# Substitutions in a minibinder against a DUF930 domain-containing protein

The target was a DUF930 domain-containing protein from Hyphomicrobiales.

Target sequence: MIRPSRMLSERALADPRSRAARRALATLAGEERIAQLCDLEAMEQIHAWQPGYQPDRLVDYARADTRLRETTFTATGGAFRSHRTWYEVSFHCELDASLAKVVSFAFKVGEPIPREEWSALSLPARH

Starting binder sequence: MKGLTKNEQVGLYFYLEFKLEDENLPEESRREYTSIQKIIFKKYPEEVEYYDKLPKELGFDPLRLFHKVAKRLQ

Predicted starting complex, target first:
Amino acid sequence: MIRPSRMLSERALADPRSRAARRALATLAGEERIAQLCDLEAMEQIHAWQPGYQPDRLVDYARADTRLRETTFTATGGAFRSHRTWYEVSFHCELDASLAKVVSFAFKVGEPIPREEWSALSLPARH
Amino acid sequence: MKGLTKNEQVGLYFYLEFKLEDENLPEESRREYTSIQKIIFKKYPEEVEYYDKLPKELGFDPLRLFHKVAKRLQ
Repeated sequence: MIRPSRMLSERALADPRSRAARRALATLAGEERIAQLCDLEAMEQIHAWQPGYQPDRLVDYARADTRLRETTFTATGGAFRSHRTWYEVSFHCELDASLAKVVSFAFKVGEPIPREEWSALSLPARH
Repeated sequence: MKGLTKNEQVGLYFYLEFKLEDENLPEESRREYTSIQKIIFKKYPEEVEYYDKLPKELGFDPLRLFHKVAKRLQ
């Protein structure tokens, strides 16, 4: 797994152009808010790792249920979309004690998911 | 929609929206899914509108609200 030393989601959300996104996160509760924050970190980290990826959607439960235990959110069978193709991704996301920001992150990008599998995995073919 | 929480019913709306993407979906199924969506929207119009408009730059997936139930239905 790749283990970046710098978290990206807090800076991305602090951007003045992200006001709507910050409001949206503030209205989510519990695991849904945590999942969305961790998914944002994943997409930012994937792009930073290899800029040829431009993630625009992530389905963290595509191939396996996610798990939240205390402050750790884990996706072992996620998928992200870049340039209209879905790719496998797995990640571990650690939040601070208040569950407000990501403090540690590790991820692995896998193979493209064959298009014939997208429907069964709830992966939209169009935007 | 017996036994589904509010969030699960709102998530079902978006799960059916995803199923309706299938061009080969039988017309009978299309009418049934649309009918269910109308019931959910009448019941929770503000919640459906809210999750439909959540910022796309976050990659938010409203199906997440229903994914555990959807897996059991498959």

However plausible, the structures and binding effects described here were computed, and none was measured.

## 1. K56Y

K56Y left predicted binding about the same, so the starting binder remained the template, the best design so far. In helix 3, lysine only grazed target D56, and tyrosine merely brushed target M43, D56 and H127. Neither side chain appeared to contribute much.

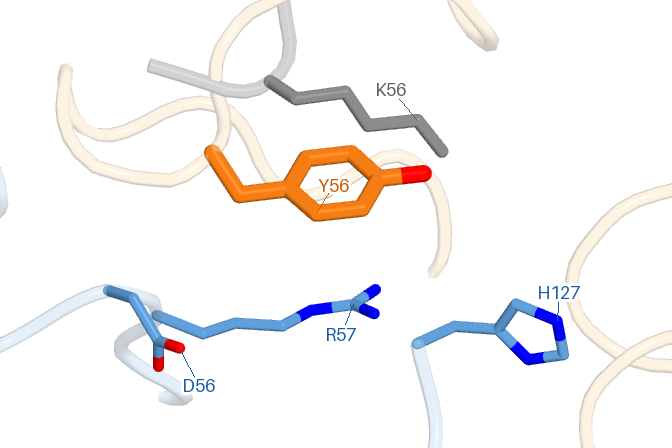
K56Y, with the old side chain in gray, the new one in orange, and target D56, R57 and H127 in blue. Throughout, dashed lines are the polar contacts of just the one model drawn; only those that persist from model to model count as bonds in the text.

## 2. F18K

F18K was predicted to weaken binding. In the template, this helix 1 phenylalanine packed against target S119, S122, L123 and P124, whereas the mutant could not be placed reliably. A flexible, charged side chain was probably a poor substitute for the flat, nonpolar ring.

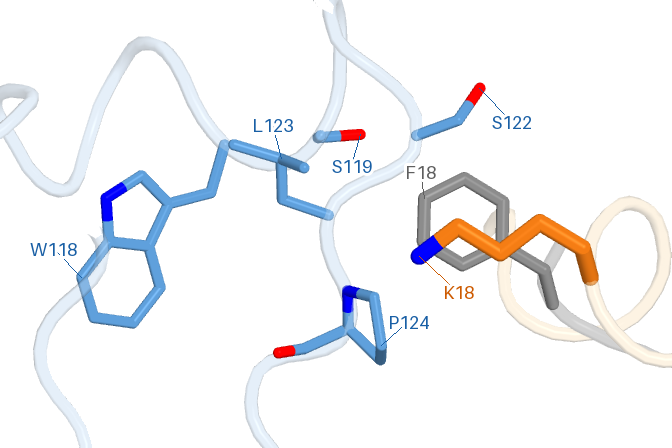
F18K beside target W118, S119, S122, L123 and P124.

## 3. F18D

The F18D design came out behind the template in the prediction. Its binding geometry was uncertain, but aspartate is short and costly to remove from water, making it unlikely to cover target L123 and P124 as the ring had.

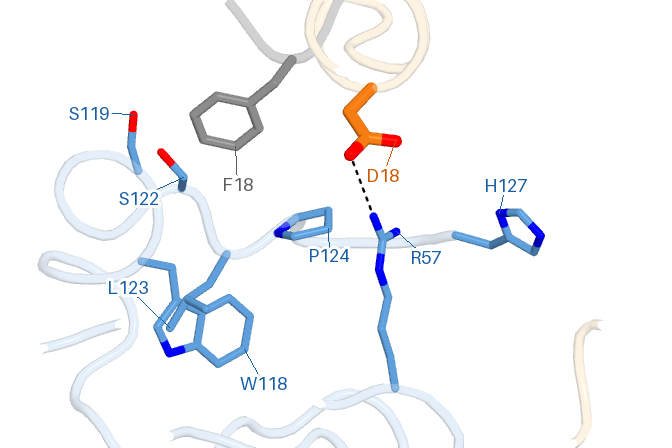
F18D with nearby target residues, including S119, S122, L123 and P124.

## 4. F60K

F60K was expected to reduce affinity. Binder F60, in the loop between helices 3 and 4, rested against target L28 and Q36. No dependable arrangement emerged for the mutant, which presumably lost this packing and brought a charge toward the target leucine.

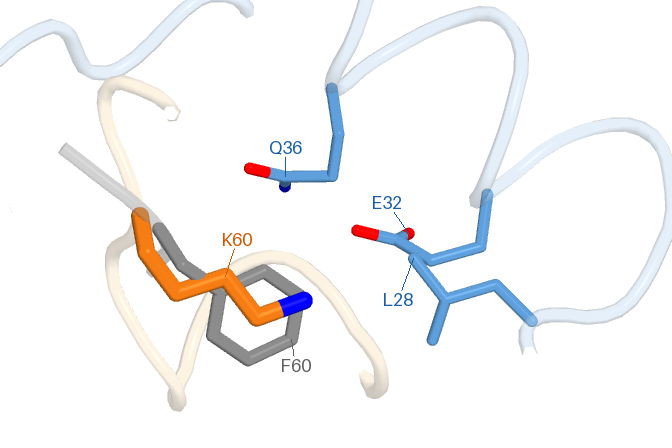
F60K near target L28, E32 and Q36.

## 5. R64L

R64L was predicted to destabilize the complex. From helix 4, the arginine formed salt bridges with target E32 and D60, hydrogen-bonded to T66 and lay against A35, D60 and Y61. The mutant's placement was unresolved, but a leucine side chain can supply neither the charge nor the hydrogen bonds that this acidic site appeared to favor.

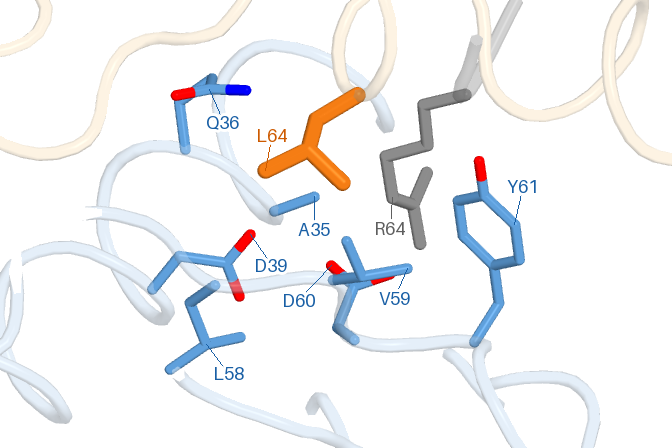
R64L among target residues including A35, Q36, D60 and Y61.

## 6. F18N

F18N was predicted to diminish binding. No trustworthy model showed what replaced the ring's contacts with target S119 and S122 to P124. Since neutral asparagine fell behind as lysine and aspartate had, loss of nonpolar packing was a likelier common cause than charge alone.

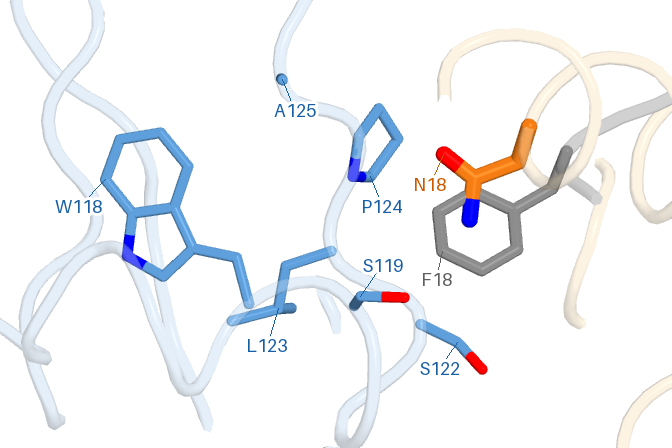
F18N alongside target W118, S119 and S122 to A125.

## 7. Y50L

Y50L came out ahead in the prediction and became the template. The helix 3 tyrosine had packed against target T27 and hydrogen-bonded to it and to the A24 backbone. Leucine instead lay against target A20, R23 and A24, suggesting that a compact nonpolar group suited this alanine-rich helix.

Elsewhere, binder N7 and E21 gained hydrogen bonds to the backbones of target T27 and R126, respectively. Binder Y51 shifted its packing from target L28 to A24, and binder D61 lost its salt bridge with target R57.

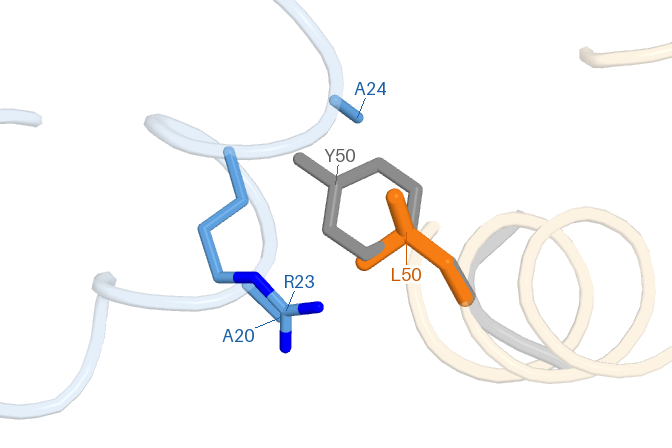
Y50L with target A20, R23 and A24, the previous binder superimposed on the new pose.

## 8. L65V

On the new template, L65V was predicted to weaken binding. The helix 4 leucine had only skimmed target L28 and E32, while valine packed against E32. Neighboring binder R64 exchanged its salt bridge with target E32 for one with E31 and gained contact with target F73. The cost may have come from this rearrangement, or from valine's lower helix propensity.

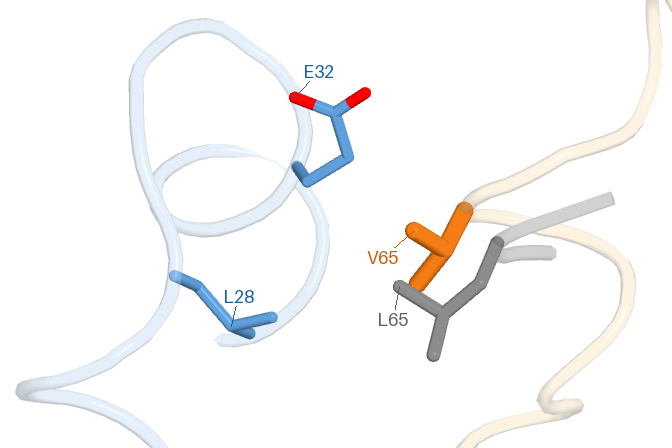
L65V next to target L28 and E32.

## 9. Y51S

Y51S was expected to reduce affinity sharply. In helix 3, the tyrosine packed against target A24 and hydrogen-bonded to T27. The mutant complex could not be modelled with confidence, but serine, despite keeping a hydroxyl, was probably too short to make either contact.

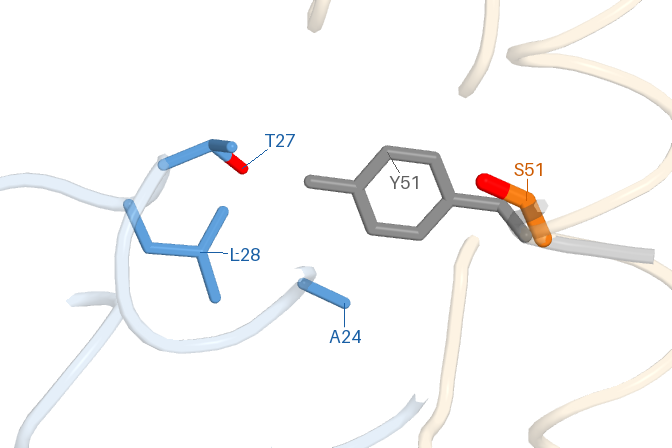
Y51S with target A24, T27 and L28.

## 10. H67L

The prediction put H67L behind the template. Both side chains packed against target Y61 from helix 4. Binder K68 lost a salt bridge with target E31, while binder K56 and L65 gained packing against target H127 and E32, respectively. These mixed changes did not clearly explain the result.

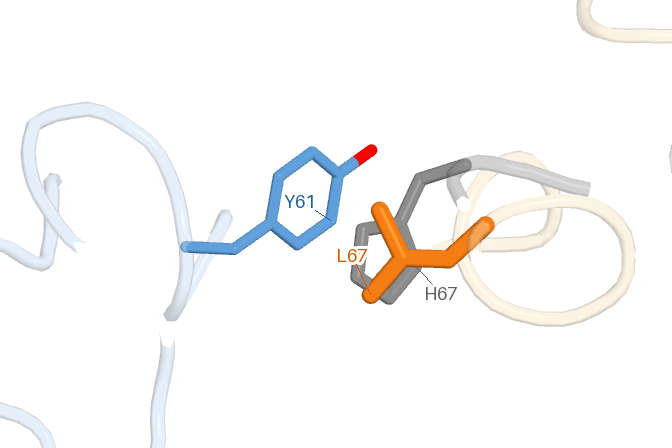
H67L beside target Y61.

## 11. L54A

L54A was predicted to strengthen binding greatly and joined Y50L in the template. Leucine had packed against target A20, A21 and A24, which alanine touched only lightly. Farther along helix 3, however, binder E57 gained packing against target S18 and hydrogen bonds to the backbone of R19 and A20.

Removing bulk may have let the helix settle where E57 could engage. This apparently outweighed the loss of hydrogen bonds from binder N7 and G59 to target T27 and L58, respectively, and of packing between binder P55 and target R57.

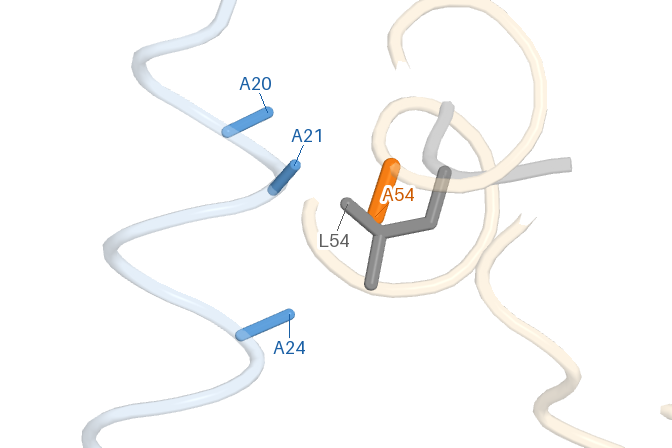
L54A facing target A20, A21 and A24.

## 12. D61K

D61K was predicted to destabilize the complex severely. In the current template, this loop aspartate again formed a salt bridge with target R57 and also made a backbone hydrogen bond with target Q36. The mutant had no well-defined binding mode, plausibly because charge reversal turned attraction to the arginine into repulsion.

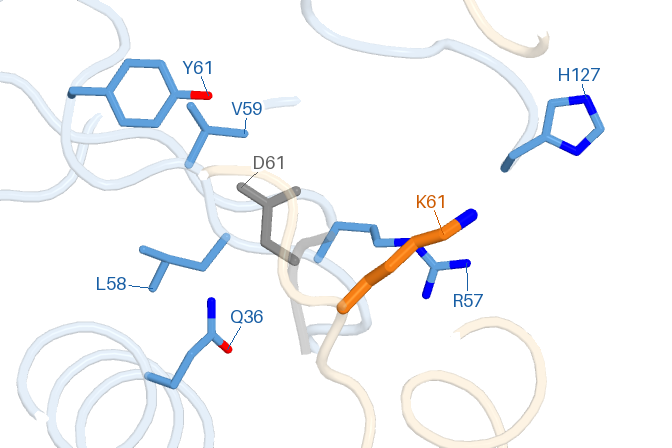
D61K among target residues including Q36, R57 and Y61.

## 13. E57S

The E57S design came out far behind in the prediction. Glutamate had packed against target S18 and A20 and hydrogen-bonded to the backbone of R19, A20 and A21. These residues begin a helix, where exposed amide groups generally favor a carboxylate. Serine made only glancing contact with target R17, S18 and A21, and binder L58 lost its packing against target A12. Serine probably lacked the reach and charge to cap the helix.

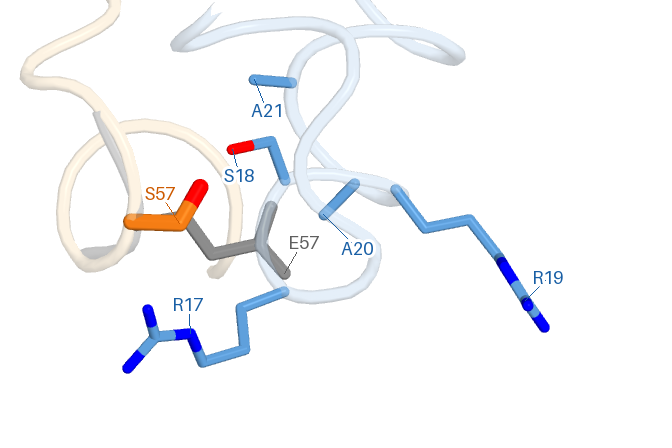
E57S beside the target segment from R17 to A21.

## 14. L50E

L50E was predicted to diminish binding. Of leucine's packing partners, target A20, R23 and A24, glutamate kept only R23, without forming a salt bridge. Binder A54 gained packing against target A21, but binder D61 lost its pairing with target R57. Covering the alanines seemed more valuable than offering R23 an opposite charge.

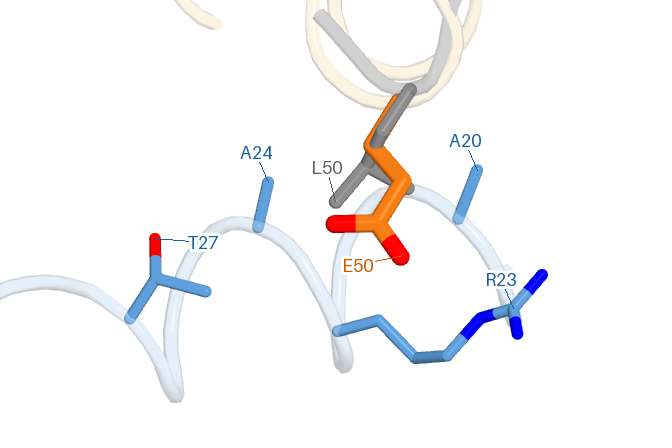
L50E with target A20, R23, A24 and T27.

## 15. F60D

A large reduction in affinity was expected for F60D. The ring now contacted target A24 as well as L28 and Q36, while the mutant's position on the target remained uncertain. Both charges had fared poorly here, consistent with a need for nonpolar bulk.

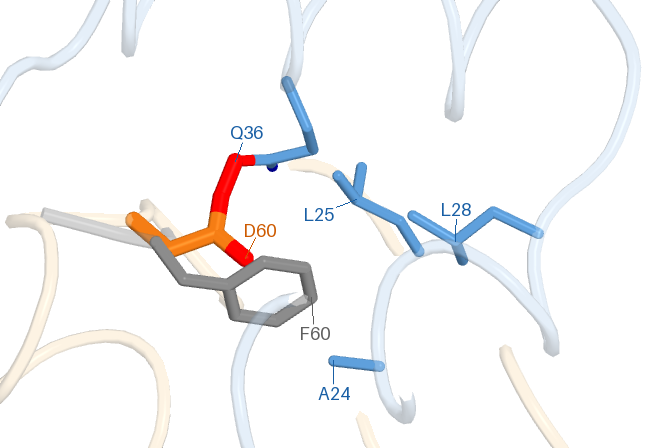
F60D near target A24, L25, L28 and Q36.

## 16. L63Q

L63Q was expected to enhance affinity and was carried forward. The helix 4 leucine had rested on target P124, whereas glutamine hydrogen-bonded to the backbone of target S122. Binder N7 also regained its bond to the target T27 backbone, and binder L65 packed against target L28. An available backbone carbonyl may have made an amide more useful here than a hydrocarbon.

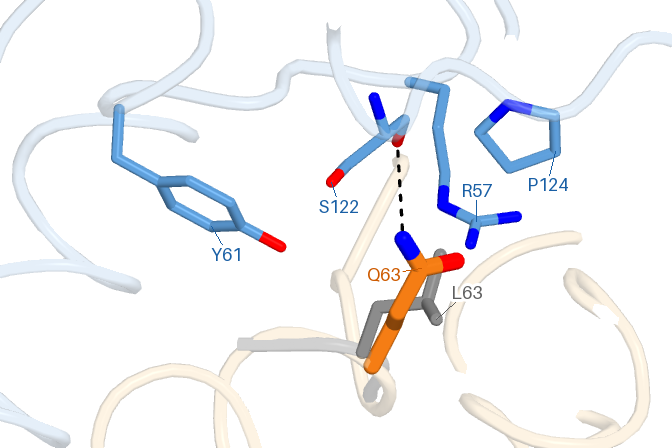
L63Q with target R57, Y61, S122 and P124.

## 17. P55S

P55S was predicted to boost binding and was retained. Proline had only brushed target D56, and serine was similarly peripheral to target D56 and R57, although binder A54 gained packing against target A20. Direct contacts explained little; replacing the rigid proline may have relaxed helix 3.

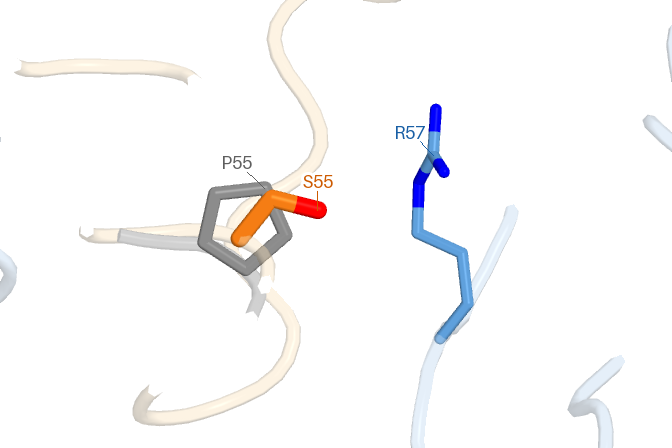
P55S beside target R57.

## Final design and interface preferences

The best design combined Y50L, L54A, P55S and L63Q. It came out far ahead of the starting binder in the prediction, with a confidently modelled interface.

Final binder sequence: MKGLTKNEQVGLYFYLEFKLEDENLPEESRREYTSIQKIIFKKYPEEVELYDKASKELGFDPQRLFHKVAKRLQ

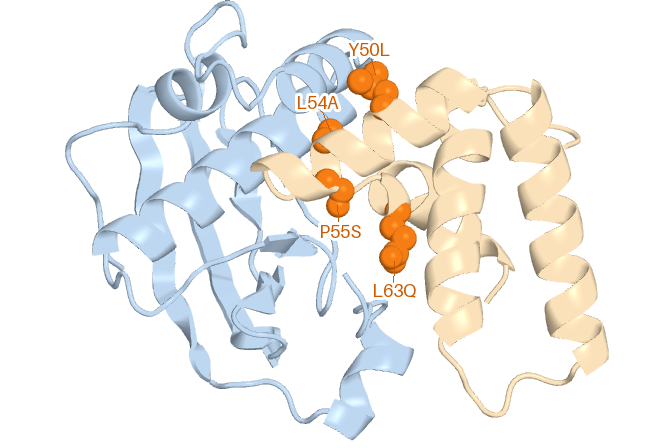
The final complex, with the target in pale blue, the binder in pale orange and side chains that differ from the start as orange spheres.

The predictions favored keeping three aromatic binder residues: F18 against target S119 and S122 to P124, Y51 against target A24 and T27, and F60 against target A24, L28 and Q36. They also favored three charged binder residues, with E57 capping the target helix at R19 to A21, D61 pairing with target R57, and R64 bridging target E32 and D60. Along the target's alanine-rich helix, fit seemed to matter more than size, with leucine preferred at binder position 50 and alanine at 54. Glutamine at binder position 63 and serine at 55 were also preferred, while 56 accepted lysine or tyrosine.

On the binder, the predictions argued against charged or small polar replacements for the three aromatics, shortening E57 to serine, reversing the charge of D61 and replacing R64 with leucine. They also disfavored glutamate at 50, valine at 65 and leucine at 67.